Editing a nanobody against a DUF427 protein

The target is a DUF427 domain-containing protein from Algihabitans albus, possibly one domain of it, and the binder is a nanobody. All structures and binding effects here come from computation rather than measurement.

Target sequence: MAETKQKPRIDVVDLSETLEVLFNGEIITRSSRAKVLFEGSLPARYYVPASDVRLELLRPTATKTHCPWKGEANYFSIEVGGKVAEDAVWSYRNPIPEMTKIAGLLSFYPERVDKLHLV

Starting nanobody: QVQLQESGGGLVQPGGSLRLSCAASGSISSILGTGWYRQPPGKQREWVATIFSSGRTGYADSVKGRFAISRDNAKNTVYLQMNDLKPEDTAVYYCNAFDVYSQSWGQGTQVTVSS

In silico complex, binder last:
């Protein structure tokens, strides 16, 4: 039995590589200030400062999710040339205190964009 | 698909050392990182260390300064050198390789640190 009595450990590491996200022919972000988040055995997630993202291509949505160990996530769709990546981006604007290092950063579902890679 | 095979686990006394190996085969060209996780008894699997495709490394705070991850590209093998081992390091250690869409796991190798 692999039952645990503790919340999963979350580790955040700064990257020196540049994160690039592409959608419908446009670079949505190209950031040299990305962080990678490891949470238990979940897929690694990449977070970038909002100032490194082409925010004019993002549309806030009504979608919200709650993580007891990170807080409430707000979501955005990406729209480029009439093509929409629904709820492809999330952010913890006001995370729980332990997670202030990702506050306001943006992260992307790699399966909802055309490419997410380190350059 | 990437297939991963761990080796190097065993029983060691506190303060001792072990070196874990993870040999990768299959489709490895899209891997963003290869690394190690561990599952201590009665706990959830937790991240230990990663070596990224760029060669940059990252470590969980609990192992910094004691563990070192490295890669031999010619052998498609990633190593975890574990020094100054403590009873708290007792766990099944899993190799992990990930890309943007998915991750692959090895079957695990037991590390037991006990007097």
């Amino acid at each position: 039995m692999a039952e645990t009595k503790q919340k999963p450990r979350i580790d955040v590491v700064d990257l020196s590589e540049t994160l690039e996200v592409l959608f419908n022919g446009e670079i949505i972000t190209r950031s040299s200030r990305a962080k990678v988040l490891f949470e238990g055995s979940l897929p690694a997630r990449y977070y970038v400062p909002a100032s490194d993202v082409r925010l004019e291509l993002l549309r806030p949505t009504a979608t919200k999710t709650h993580c007891p160990w990170k807080g409430e996530a707000n979501y955005f769709s990406i729209e480029v040339g009439g093509k929409v990546a629904e709820d492809a981006v999330w952010s913890y604007r006001n995370p729980i205190p332990e997670m202030t290092k990702i506050a306001g950063l943006l992260s992307f579902y790699p399966e909802r964009v055309d490419k997410l890679h380190l350059v | 698909q990437v297939q991963l095979q761990e080796s190097g686990g065993g029983l060691v006394q506190p303060g001792g050392s072990l070196r874990l190996s993870c040999a990768a085969s299959g489709s490895i060209s899209s891997i963003l990182g290869t690394g190690w996780y561990r599952q201590p008894p009665g706990k959830q699997r937790e991240w230990v260390a990663t070596i990224f495709s760029s060669g940059r490394t990252g470590y969980a705070d609990s192992v910094k300064g004691r563990f070192a991850i490295s890669r031999d590209n010619a052998k498609n093998t990633v190593y975890l050198q574990m020094n100054d081992l403590k009873p708290e390091d007792t766990a099944v250690y899993y190799c992990n390789a990930f890309d943007v869409y998915s991750q692959s796991w090895g079957q695990g190798t037991q590390v037991t640190v006990s007097s």

Numbering runs sequentially along each chain. The starting design meets the target with its framework and the loops CDR2 and CDR3. In the framework, Glu46 forms a salt bridge with target Arg9, Trp47 lies against target Asp11, Val13 and Phe38, and Arg45 and Trp105 touch target Ser41. CDR2 faces the target loop around Leu15 and Glu17, while CDR3 reaches target Phe38, Pro110 and Leu116. Each round edits the parent, meaning the best design so far. Edits always name binder residues.

Round 1. It seems from the prediction that the F98L, Y101W variant binds far less strongly than the parent. In the parent's CDR3, Phe98 rests on target Phe38 and Ala44, and Tyr101 on target Pro110. The variant has no reliable placement, so lost aromatic contact at 98 cannot be separated from added bulk at 101.

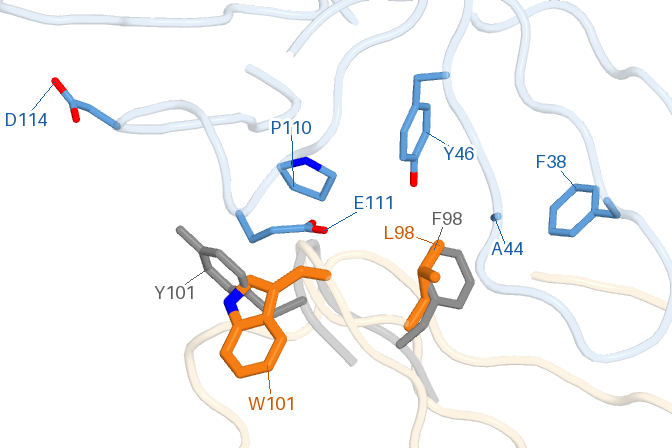
F98L and Y101W near target Phe38, Ala44 and Pro110, with old side chains gray, new ones orange and target residues blue. The close-ups each come from a single predicted structure, whose polar contacts are dashed; a bond that most other predictions lack is treated as absent in the text.

Round 2. In the V100W, Q103F variant, the predicted bond with the target is far weaker. The parent's Val100 touches target Pro110 and Leu116, and its Gln103 hydrogen-bonds to the backbone of target Ser41. No dependable complex emerges. Tryptophan may crowd its site, and phenylalanine cannot make that hydrogen bond; either could matter.

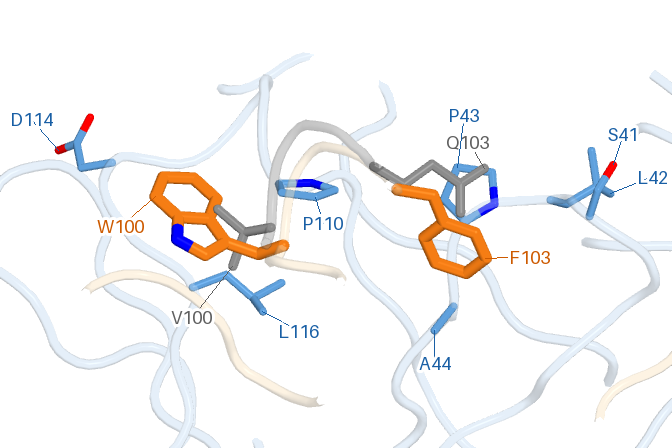
V100W and Q103F with target Ser41, Pro110 and Leu116.

Round 3. For R56Y with Y101L, the computed effect is strongly unfavorable for binding. The pair replaces CDR2's Arg56, which hydrogen-bonds to the backbone of target Asp14, and removes the ring lying on target Pro110. The variant's position is too uncertain to assign the loss to either edit.

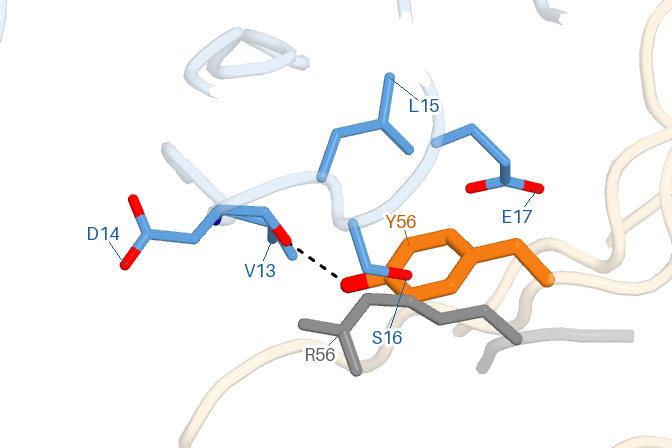
R56Y beside target Asp14, Leu15 and Glu17.

Round 4. Carrying S54G and R56S, the modelled complex appears more stable, and this variant becomes the parent. Ser54's side-chain hydrogen bond to target Glu17 gives way to one from the Gly54 backbone. Ser56 trades arginine's link to target Asp14 for backbone and side-chain bonds to Glu17, and binder Phe52 gains contact with target Val36. Together, the smaller residues probably let CDR2 settle around the carboxylate, a good acceptor for backbone NH groups.

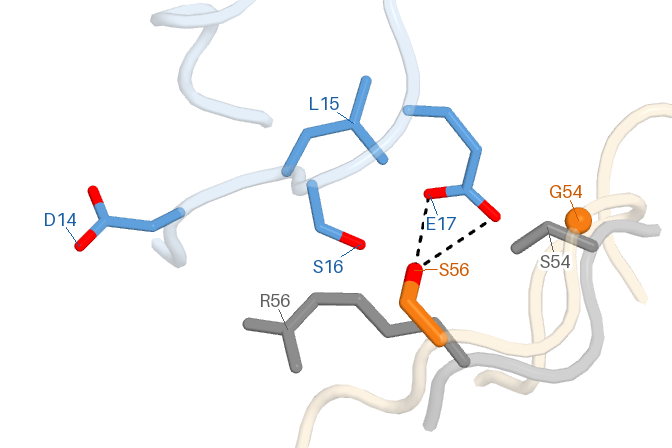
S54G and R56S along the target loop from Asp14 to Glu17.

Round 5. Next come G55Y and S56W, which are predicted to reduce binding sharply. Both positions hydrogen-bond to target Glu17 in the parent. The variant cannot be placed with confidence, but two large rings could plausibly disrupt such a close backbone approach.

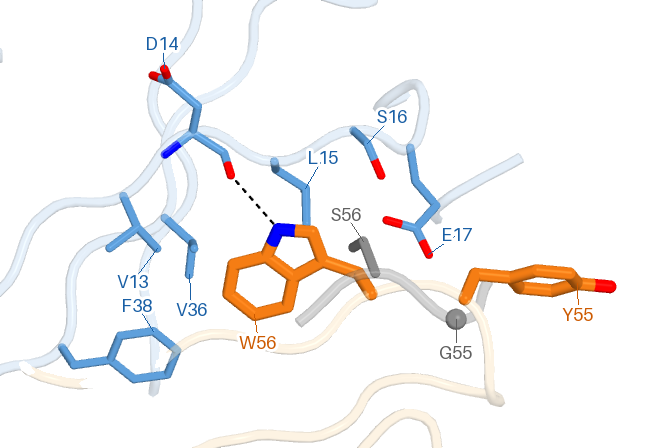
G55Y and S56W near target Leu15 and Glu17.

Round 6. The F52L variant seems, by calculation, to bind far less strongly. The binder's Phe52 spans target Leu15, Val36 and Phe38, whereas leucine touches Leu15 and Glu17. Binder Thr50 and Phe98 pick up contact with target Phe38, but binder Asp61 comes near the like-charged target Asp11. This single edit suggests that the hydrophobic patch needs the ring's breadth.

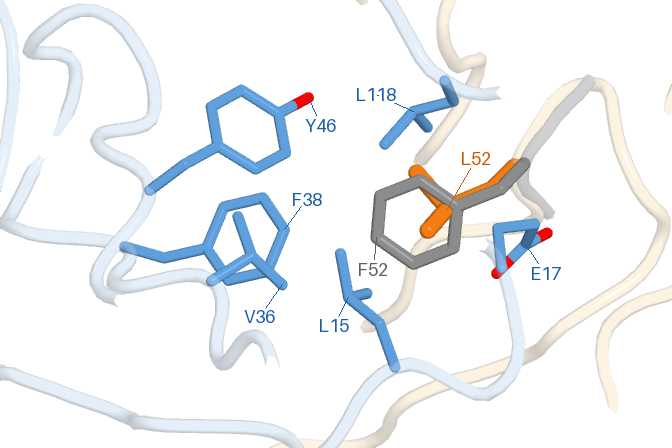
F52L among target Leu15, Glu17, Val36 and Phe38.

Round 7. With F52K and G55F, the expected bond is far weaker than the parent's. Lysine puts a charge where Phe52 covered the hydrophobic patch, and phenylalanine adds bulk where Gly55 bonds to target Glu17. No trustworthy arrangement results, though round 6 suggests that losing Phe52 could be enough.

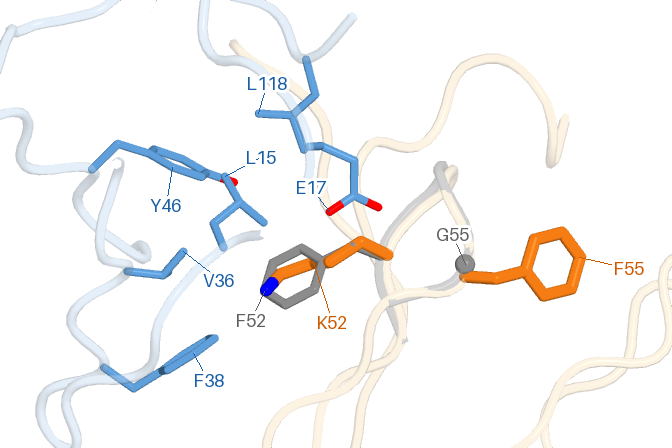
F52K and G55F, with the variant laid onto the earlier design's pose, near target Leu15, Glu17, Val36 and Phe38.

Round 8. For T50I with G54N, the predicted effect is strongly unfavorable. The parent's Thr50 only grazes target Phe38, and its Gly54 bonds through the backbone to target Glu17. Asparagine might disturb that turn, or isoleucine might not fit; without a credible model of the complex, the cause stays open.

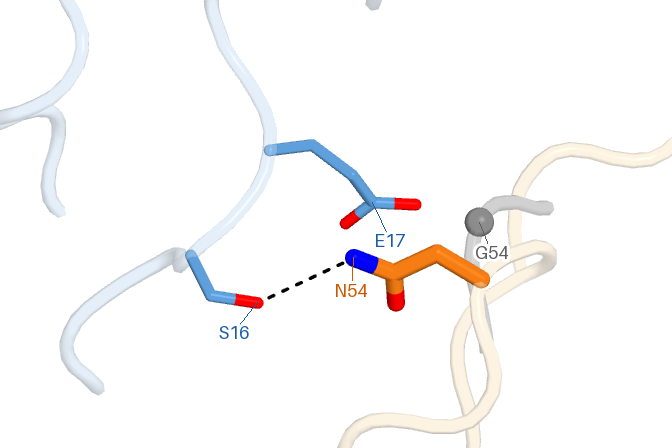
G54N beside target Ser16 and Glu17.

Round 9. Carrying V100A, the computed complex appears far more stable, and the edit passes into the parent. Valine touched target Pro110 and Leu116, while alanine keeps only Leu116. Losing a contact does not itself explain the gain. One inference is that the branched side chain kept CDR3 from seating comfortably.

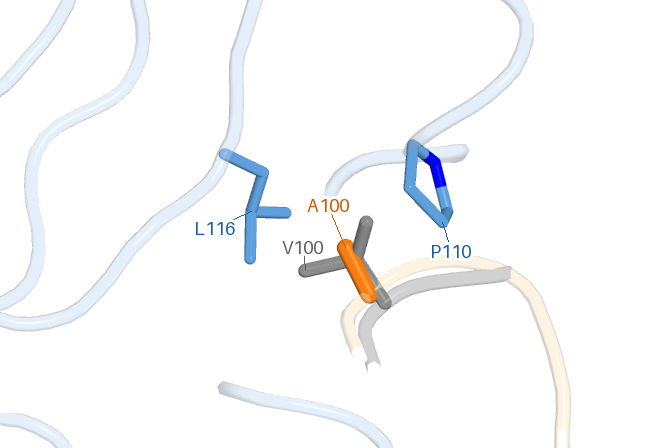
V100A with target Pro110 and Leu116.

Round 10. The pair G55V and F98Y is predicted to do little to binding, so the parent stays. Val55 keeps the backbone bond to target Glu17, showing that glycine is not essential here. Where Phe98 brushed target Phe38, Ala44 and Tyr46, Tyr98 presses against the latter two and hydrogen-bonds to Tyr46. Losses may offset this: binder Leu32, Tyr37 and Ala100 leave target Leu118, Ser41 and Leu116, respectively.

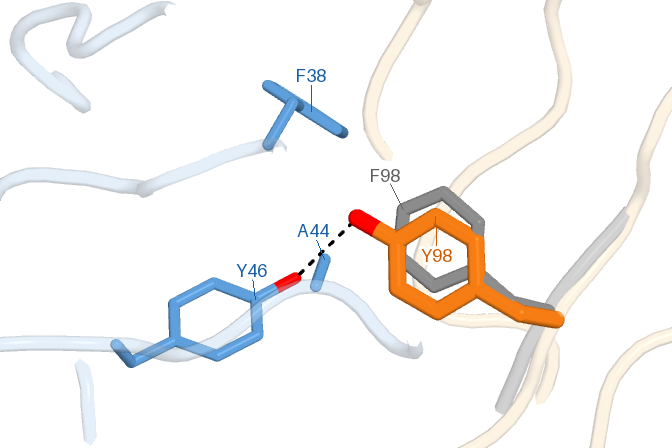
F98Y with target Phe38, Ala44 and Tyr46.

Round 11. It seems that the S53R variant binds less strongly in the model. Serine and arginine alike only skim target Glu17 and Leu118 from CDR2, so the contacts do not explain the drop. The positive charge gains no salt bridge despite the nearby glutamate.

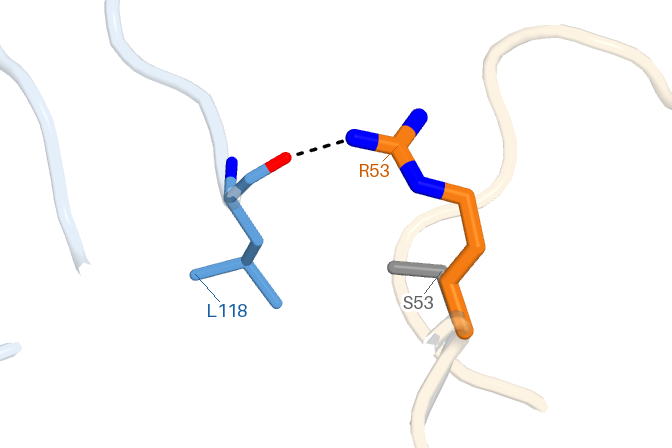
S53R near target Leu118.

Round 12. In the S56G, Y101T variant, the predicted bond is stronger, and both edits enter the parent. Gly56 gives up serine's side-chain bond to target Glu17 but keeps the backbone bond. Thr101 touches target Pro110 and Glu111, as tyrosine did. Smaller residues may ease the fit, but neither edit can be credited alone.

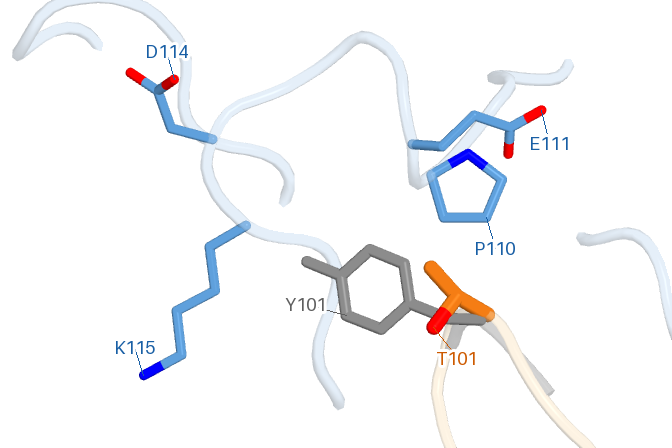
Y101T beside target Pro110 and Glu111.

Round 13. For L32M, the computed effect is about neutral, and the parent is kept. In CDR1, Leu32 lies against target Tyr46 and Leu118; the longer, flexible methionine also reaches target Leu116 and His117. Either hydrophobic residue seems to serve, with no evident reward for extra reach.

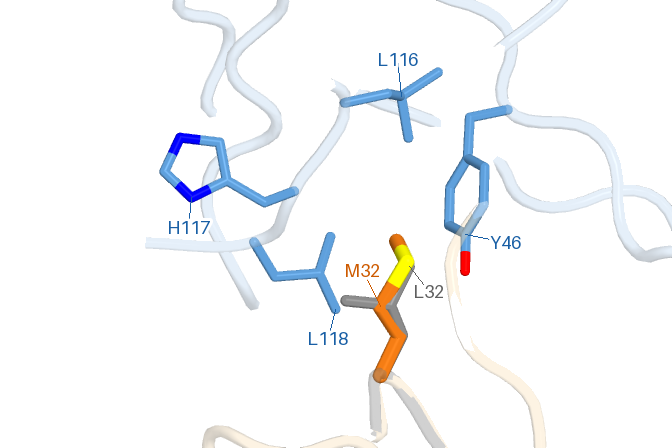
L32M with target Tyr46, Leu116, His117 and Leu118.

Round 14. Carrying T50K and S53K, the modelled complex appears far less stable. The parent's Thr50 lightly touches target Phe38, and its Ser53 target Glu17 and Leu118. The variant finds no convincing position. Long, charged side chains may be hard to accommodate beside these hydrophobic residues, which would also fit round 11.

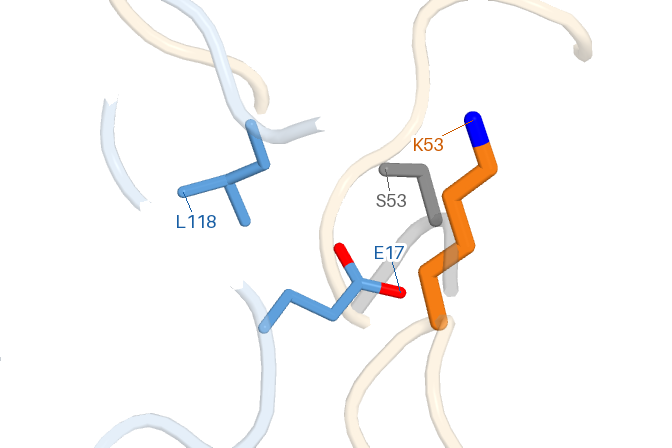
S53K near target Glu17 and Leu118.

Round 15. Together, F52L and A100L are predicted to reduce binding greatly. The parent's Phe52 now covers target Leu15, Val36, Phe38 and Leu118, and its Ala100 touches target Leu116. The variant's placement is unreliable. F52L was already costly alone, so any added penalty from leucine at 100 is uncertain.

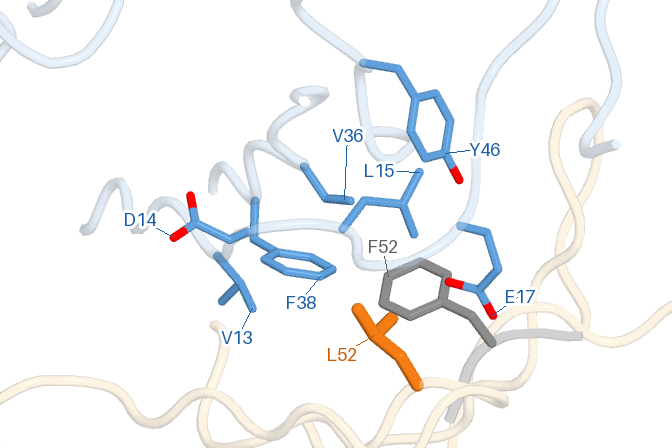
F52L with target Leu15, Val36 and Phe38.

Round 16. The T101W variant seems, as modelled, to bind less strongly. Threonine contacts target Pro110 and Glu111 at a short helix, while tryptophan keeps only Pro110. The bulky indole probably fits this spot less well.

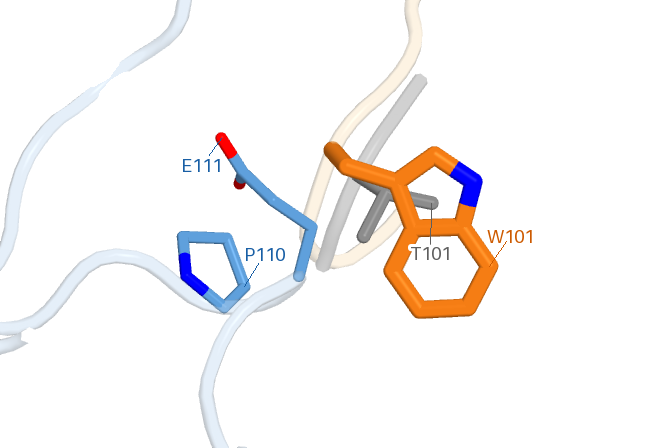
T101W beside target Pro110 and Glu111.

The best design overall comes from round 12 and differs from the start by S54G, R56G, V100A and Y101T. It is predicted to bind far better than the starting nanobody, with a confidently modelled interface.

Final nanobody: QVQLQESGGGLVQPGGSLRLSCAASGSISSILGTGWYRQPPGKQREWVATIFSGGGTGYADSVKGRFAISRDNAKNTVYLQMNDLKPEDTAVYYCNAFDATSQSWGQGTQVTVSS

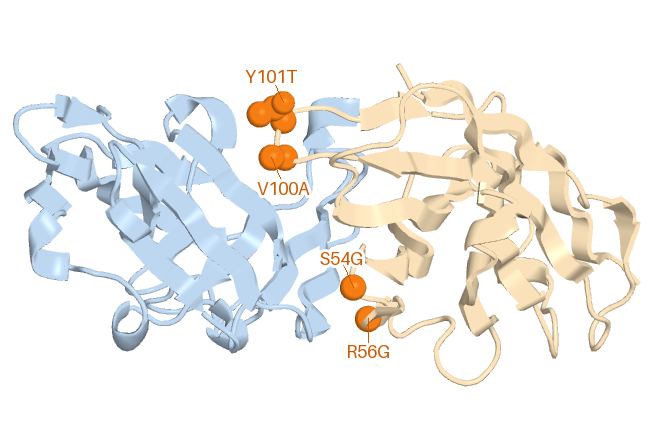
The whole final complex, with the target pale blue, the binder pale orange and side chains that differ from the start as orange spheres.

For this target, the predictions favor a broad aromatic contact flanked by compact loops. Binder position 52 does best with phenylalanine over target Leu15, Val36, Phe38 and Leu118. Positions 54 to 56 suit small residues that present their backbone to target Glu17, although valine is tolerated at 55 alongside F98Y. CDR3 does best with alanine at 100 against target Leu116 and a modest side chain such as threonine at 101 against target Pro110 and Glu111. Leucine or methionine serves at 32.

Supporting contacts, never tested singly, come from binder Trp47 on target Asp11, Val13 and Phe38, binder Glu46 on target Arg9, and binder Tyr37, Arg45, Gln103 and Trp105 around target Ser41. The predictions argue against leucine at 52, arginine at 53 and tryptophan at 101. Less directly, since the evidence comes from paired edits, they discourage large rings at 55 and 56, bulk at 100, and lysines in CDR2.